Scientist: The target is a YhbY family RNA-binding protein from a Spirochaetota bacterium: MNSIPRKKIKYLKACAHGMKPVVLIGKNGLSQAVLNAIDEVLLSHELIKIKFIDCKEERRELAQQIVEKTGSSLVTMIGNVLIIYRQHPEAEKRQYELAAM

The starting nanobody, numbered sequentially along its chain, is: QVKLQQSGGGLVQPGGSLRLSCAASESVSSLDTMGWYRQAPGNQRELVATIRGGDRTKYADSVKGRFTISRDNAKNTVYLQMNNLEPGDTAVYYCNLLRWERISITGEYWGQGTQVTVSS

Structure prediction before any mutation:
């Protein structure tokens, strides 16, 4: 599921405010090792920031690959920072209250 | 910069075994991810196995039950024990290190590659 309703997007953007990027993607691009690591961090944190450095021209295509390959949802892309979300499959481990919205 | 030195590849008959080693030039934290990837000619590099901490392992479906990843933190070394090898396992195997600080990846390093050939 790659699309999030606008109201929930606004909530997640507010939650992500002030977060540091957990992954910096440079000119060497998006390796399978980095993709696997993004998957692991999404499972434990659900909402993360990824920053593109030295690969800015490809950032939109790389963002699409990340979302597709990790099964996450795009929250927003502001400049060179990608914000993505993937809800934990176990409800008791979820950190964001999207259902009440 | 961390350098990863690989060893242990070679030519083996189907059904045989090999053990790959990869030593890091600097200390490796239990929080860091070490792993093995492989690339056959004409294909993209694919996951084989990863290990983080002492026991947090992940395997590609194609090698599960035949390959075992392990690490020796005192030697900053990761190993891949490959049993019951098949011709489809023929590839260049690459060691990978992802350095972590808390929840952030701060570095990525690759070994030079080791050829594994499974042929009768």
């Amino acid at each position: 599921m790659n699309s999030i309703p606008r109201k929930k997007i606004k909530y997640l953007k507010a939650c992500a405010h002030g977060m540091k990027p957990v992954v910096l993607i440079g000119k060497n691009g998006l390796s399978q090792a980095v993709l696997n690591a993004i998957d692991e961090v999404l499972l434990s944190h659900e909402l993360i920031k990824i920053k593109f450095i030295d690969c800015k021209e490809e950032r939109r295509e790389l963002a699409q690959q990340i979302v597709e390959k990790t099964g996450s949802s795009l929250v927003t892309m502001i400049g060179n920072v990608l914000i993505i979300y993937r809800q934990h499959p176990e409800a008791e481990k979820r950190q964001y209250e999207l259902a009440a919205m | 910069q961390v350098k990863l030195q690989q060893s242990g590849g070679g030519l083996v008959q189907p059904g045989g075994s090999l053990r790959l080693s990869c030593a890091a030039s600097e200390s490796v934290s239990s929080l860091d991810t070490m792993g093995w990837y492989r690339q056959a000619p004409g294909n993209q590099r694919e996951l084989v196995a990863t290990i983080r901490g002492g026991d947090r392992t992940k395997y590609a479906d194609s090698v599960k039950g035949r390959f075992t990843i392990s690490r020796d933190n005192a030697k900053n070394t990761v190993y891949l024990q490959m049993n019951n090898l098949e011709p489809g396992d023929t590839a260049v195997y690459y060691c990978n290190l992802l350095r972590w600080e808390r929840i952030s990846i701060t570095g990525e390093y690759w070994g030079q590659g080791t050829q594994v050939t499974v042929s009768s």

Colleague: All structures and outcomes here are computed by comparing predicted interfaces, not measured.

Scientist: What does R56L/K58P do? In CDR2, R56 forms a salt bridge with target E40, while K58 grazes target N36 and D39.

Colleague: The modelled interaction gets weaker. Neither new residue keeps a steady contact, and CDR3 loses some packing. Removing positive charge beside an acidic patch may contribute.

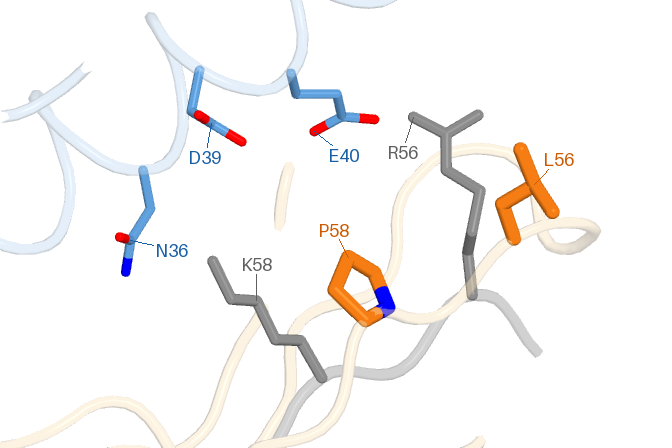
R56L/K58P near target N36, D39 and E40, with old side chains gray, new ones orange and target residues blue. Only one of the repeated predictions is pictured each time, with dashes for its possible hydrogen bonds; the text goes by what most predictions agree on, which may be fewer bonds.

Scientist: And R52S/K58R/L98R/E108P? R52 also pairs with target E40. In CDR3, L98 rests against target A33 and E108 hydrogen-bonds to target S31.

Colleague: Predicted binding is far weaker, with no reliable placement of the nanobody. Several contacts are disturbed together, so no single substitution can be blamed.

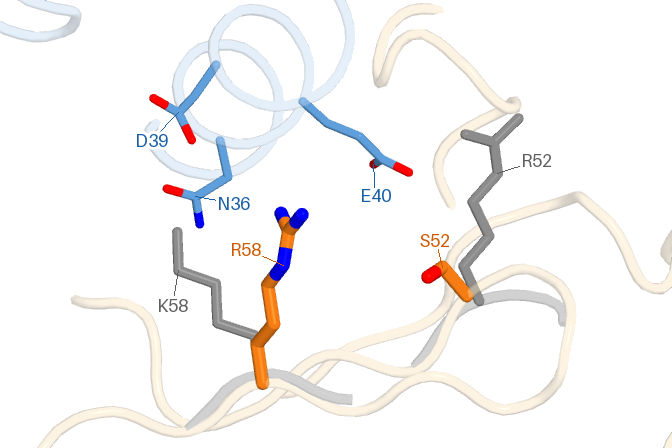
K58R and R52S, overlaid on the earlier pose, near target N36, D39 and E40.

Scientist: What about V28I/T106S, in CDR1 and CDR3? Neither original residue steadily touches the target.

Colleague: It is predicted to bind more weakly, and its position becomes uncertain. The contacts don't explain why.

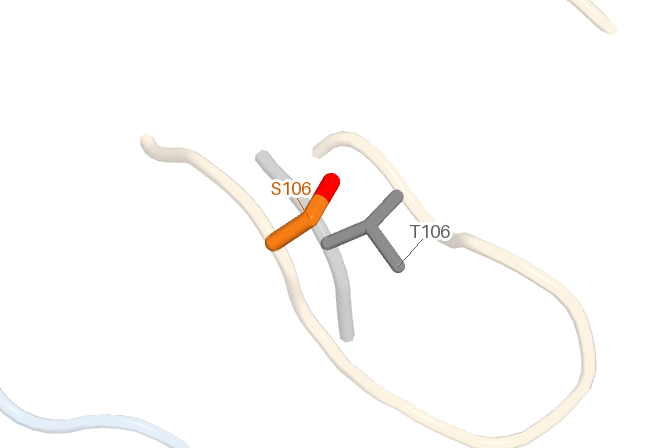
T106S, with no target residue close enough to draw.

Scientist: R52F/R56Y/L98V/S104R replaces both arginines at target E40, the leucine at target A33 and a serine against target V22.

Colleague: The modelled interaction weakens sharply, leaving no trustworthy pose. Aromatic rings cannot form the arginines' salt bridges, which is one possible cause.

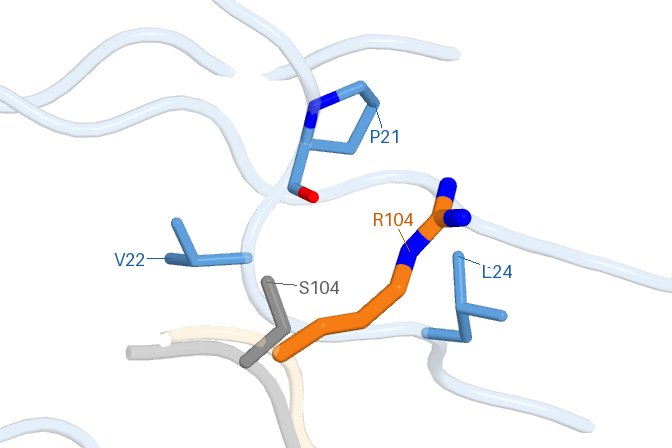
S104R near target P21, V22 and L24.

Scientist: How does I103L/E108I fare? I103 lies against target V22 and H45, and E108 bonds to target S31.

Colleague: Much weaker binding is predicted, and the arrangement is unclear. Isoleucine cannot supply glutamate's side-chain hydrogen bond, though I103L could matter too.

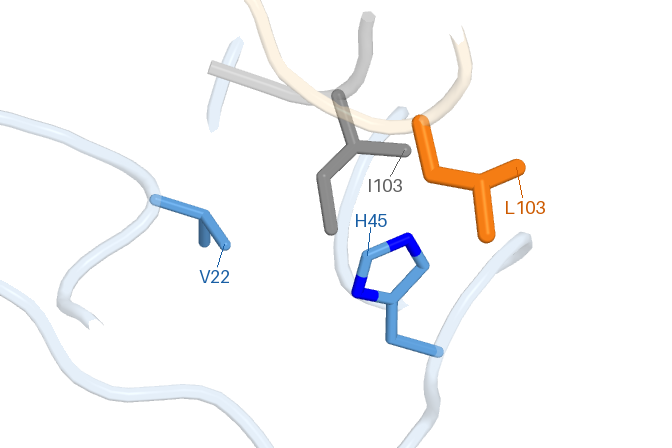
I103L near target V22 and H45.

Scientist: And I103S/S104A, where both original residues touch target V22?

Colleague: The modelled interaction gets weaker. A104 still meets V22, but S103 only brushes it. Binder I105 gains a backbone hydrogen bond to target L24 but leaves target A37, and R56 loses its salt bridge. Those losses may outweigh the gain.

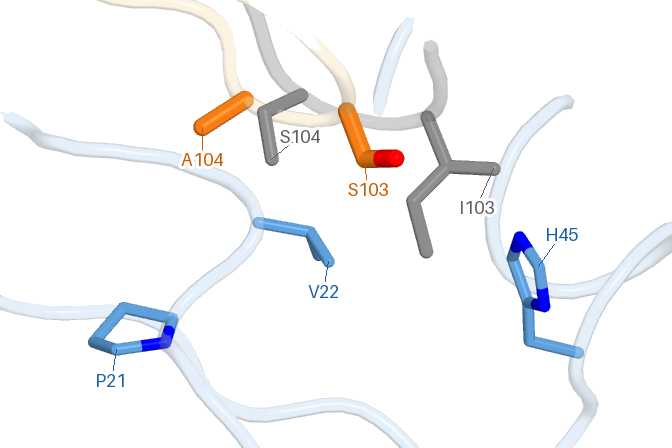
S104A and I103S near target P21, V22 and H45.

Scientist: T33N/E108L changes a CDR1 residue with no steady contact, along with the partner of target S31.

Colleague: That variant is predicted to bind far more weakly, without a dependable pose. Again, position 108 becomes nonpolar, which plausibly suits the serine's hydroxyl poorly.

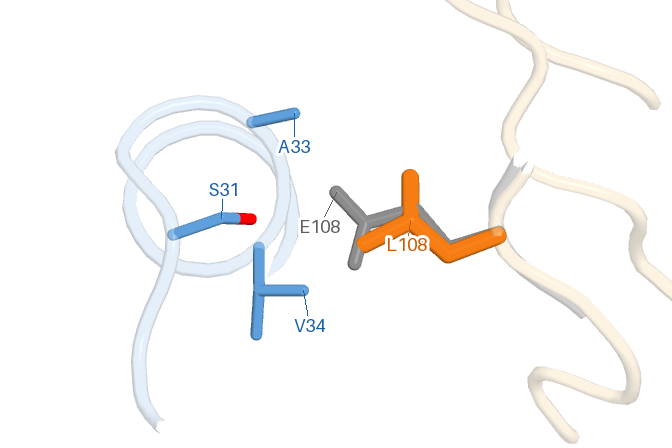
E108L, overlaid on the earlier pose, near target S31, A33 and V34.

Scientist: What of R52G/E108N, at the residues bonded to target E40 and S31?

Colleague: Predicted binding falls steeply, and the placement is uncertain. Asparagine can hydrogen-bond, so polarity at 108 may be insufficient, but losing R52 could equally be responsible.

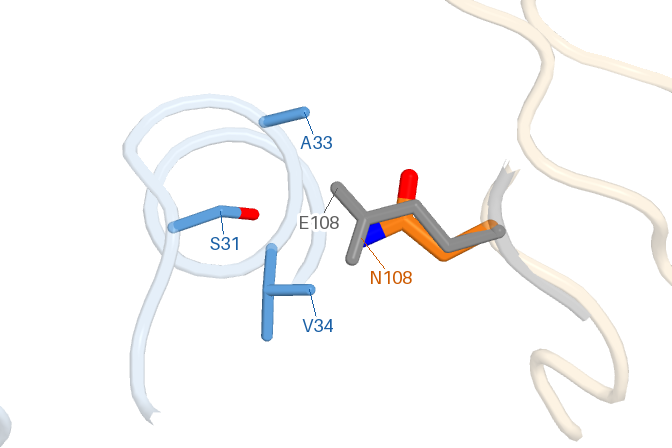
E108N, overlaid on the earlier pose, near target S31, A33 and V34.

Scientist: Consider I105L alone. I105 touches target A37 and makes a backbone hydrogen bond with target V22.

Colleague: The modelled interaction gets stronger, making this the best design so far. L105 bonds to the backbones of target V22 and L24 and nestles against V23, while binder T106 now meets L24. Leucine branches farther from the backbone than isoleucine, which may let CDR3 lie more snugly along the target's strand.

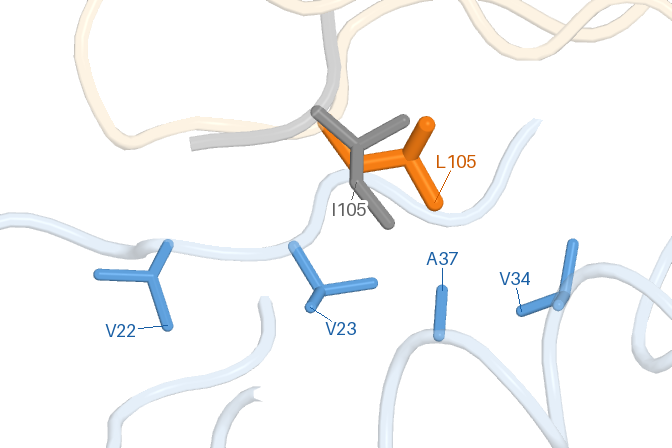
I105L near target V22, V23, V34 and A37.

Scientist: On that background, what does S104M/T106S do? S104 touches target V22 and hydrogen-bonds to the backbone of P21, and T106 contacts target L24.

Colleague: It is predicted to bind more tightly, so both substitutions carry forward. M104 spreads across target P21, V22 and L24, S106 only skims L24, and framework W110 gains contact with target S31. Methionine's long, flexible side chain probably suits this nonpolar patch, though its effect isn't isolated.

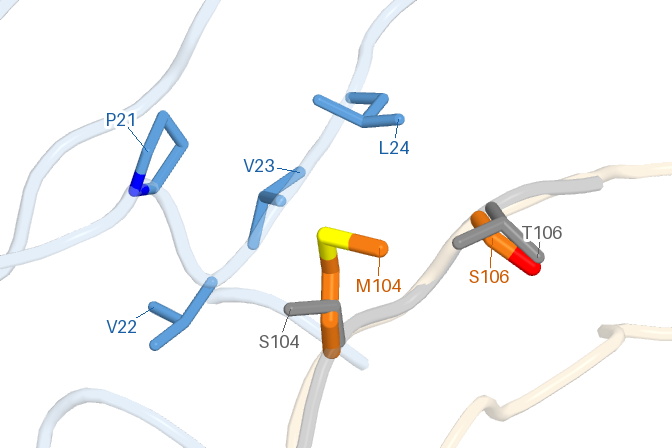
S104M/T106S near target P21, V22, V23 and L24.

Scientist: And N96I/W100D/L105N/E108F, all in CDR3? N96 grazes target A33, W100 covers target A37 and V41, and L105 follows the strand. E108 now engages target N28, S31 and V34.

Colleague: The modelled interaction is far weaker, with no credible pose. Polar replacements for W100 and L105 probably sacrifice hydrophobic packing, while phenylalanine cannot hydrogen-bond as glutamate does.

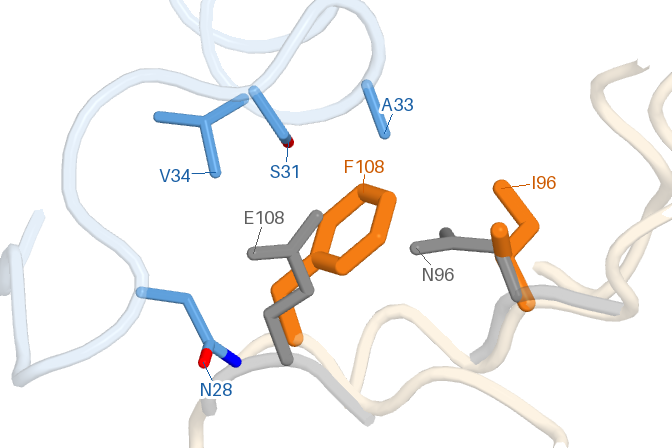
E108F and N96I, overlaid on the earlier pose, near target N28, S31, A33 and V34.

Scientist: What about just L98I, at the leucine against target A33?

Colleague: Predicted binding drops substantially. I98 still touches A33, so the contacts don't account for it. Perhaps branching next to the backbone fits poorly against this helix.

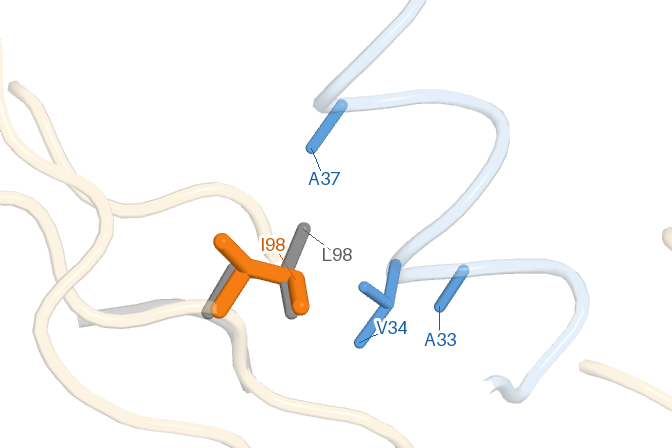
L98I near target A33, V34 and A37.

Scientist: And E108D? The glutamate bonds to target S31, makes a backbone hydrogen bond with target N28 and touches target V34.

Colleague: The modelled interaction is essentially unchanged, and the best design so far stands. D108 keeps those contacts, and binder L105 also reaches V34. A shorter acidic side chain apparently serves as well.

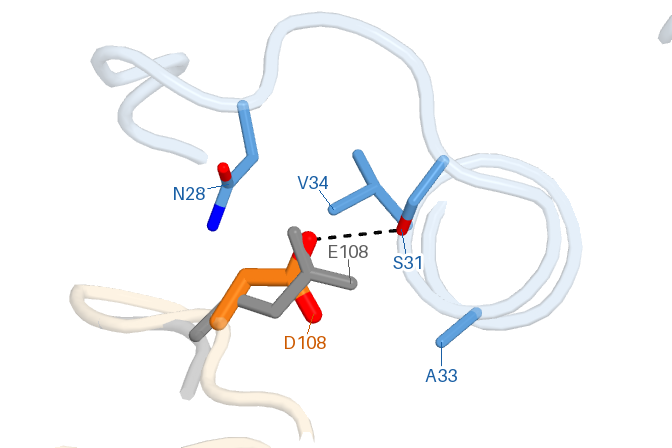
E108D near target N28, S31, A33 and V34.

Scientist: What happens with both, L98I/E108D, at those same contacts?

Colleague: It is predicted to bind more weakly than the best design so far. I98 stays against target A33, and D108 keeps target S31 and V34 but loses N28. The single substitutions point to L98I as the likelier cause.

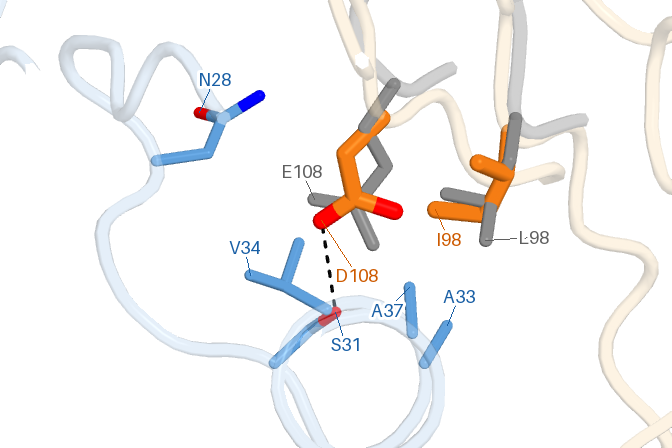
E108D and L98I near target N28, S31, A33, V34 and A37.

Scientist: N96D/L98I/I103L/L105T alters residues beside target A33 and along target V22 to L24.

Colleague: The modelled interaction gets much weaker, and the pose is unreliable. L98I is already costly alone, and threonine may lose leucine's fit against target V23.

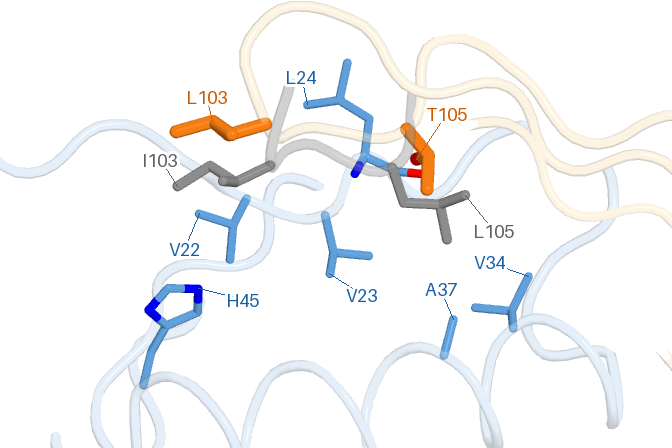
L105T and I103L, overlaid on the earlier pose, near target V22, V23, L24, V34, A37 and H45.

Scientist: How about L98V/I103Y/L105R/E108G? Those residues meet target A33, the strand region and the area around S31.

Colleague: Far weaker binding is predicted, with no clear placement. Among several possible causes, arginine brings charge to a nonpolar site and glycine removes the acidic side chain.

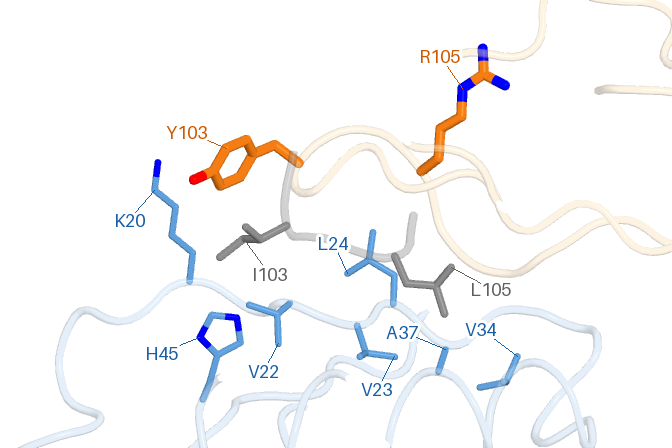
I103Y and L105R, overlaid on the earlier pose, near target K20, V22, V23, L24, V34, A37 and H45.

Scientist: And L98I/L105K/S106K/E108P? Besides the contacts of L98, L105 and E108, it changes the serine skimming target L24.

Colleague: The modelled interaction suffers heavily, and the arrangement is doubtful. On top of L98I, lysine probably suits target V23 poorly, and proline lacks both a backbone hydrogen-bond donor and an acidic group.

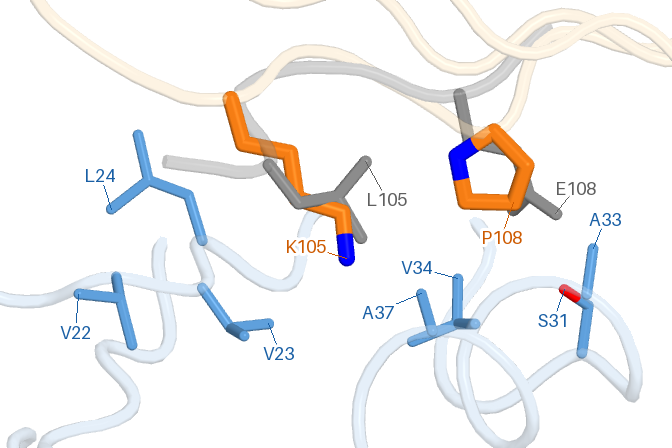
L105K and E108P, overlaid on the earlier pose, near target V22, V23, L24, S31, A33, V34 and A37.

Scientist: What does G53S/I103K/S106T/E108D do? G53 in CDR2 has no steady contact, I103 touches target V22, S106 skims target L24, and E108 holds target N28, S31 and V34.

Colleague: It is predicted to bind more tightly, and all its substitutions are kept. S53 has no steady contact, K103 grazes V22, and the restored T106 grazes L24. D108 keeps S31 and V34 but loses N28, while L105 gains V34. These shifts don't clearly explain the improvement, and E108D alone is neutral.

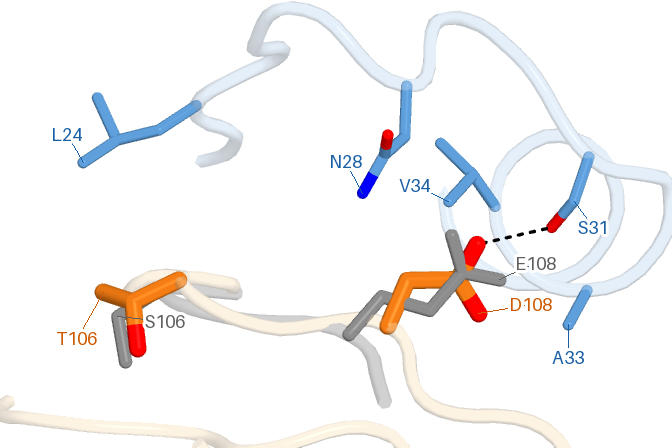
E108D and S106T near target L24, N28, S31, A33 and V34.

Scientist: Which design is best overall?

Colleague: That one, which differs from the start by G53S/I103K/S104M/I105L/E108D. It is predicted to bind far more tightly than the start, with a confidently modelled interface: QVKLQQSGGGLVQPGGSLRLSCAASESVSSLDTMGWYRQAPGNQRELVATIRSGDRTKYADSVKGRFTISRDNAKNTVYLQMNNLEPGDTAVYYCNLLRWERKMLTGDYWGQGTQVTVSS

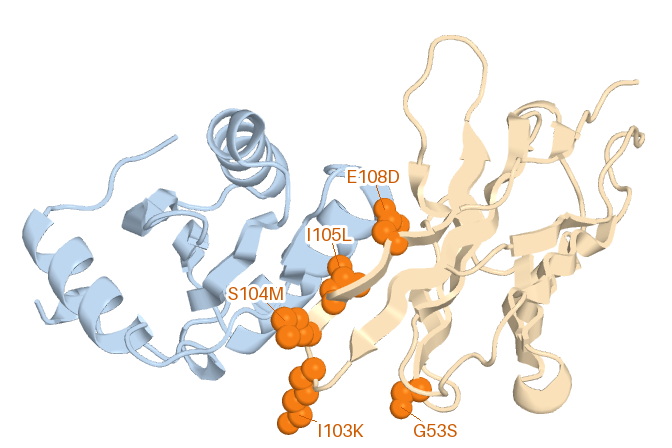
The final complex, with the target pale blue, the binder pale orange and side chains that differ from the start as orange spheres.

Scientist: So what does this target want from a binder?

Colleague: The predictions favor a CDR3 that pairs backbone to backbone with target V22 and L24, with leucine at 105 against V23 and V34. Methionine at 104 fits the neighboring nonpolar patch, while 103 need not be hydrophobic.

Along the target's helix, they favor leucine at 98 against A33, the bulky W100 over A37 and V41, and an acidic residue at 108 for S31. Framework Y37 touches target Q32 and A33 and hydrogen-bonds to N36, and W110 touches S31 and A33, though neither is varied. Target E40 appears to want a positive partner, supplied by R52 and R56 at the start and K58 in the final design.

The clearest thing to avoid is isoleucine at 98. Polar or charged residues at 105, nonacidic ones at 108 and loss of the CDR2 arginines also accompany weaker predicted binding, but always alongside other substitutions.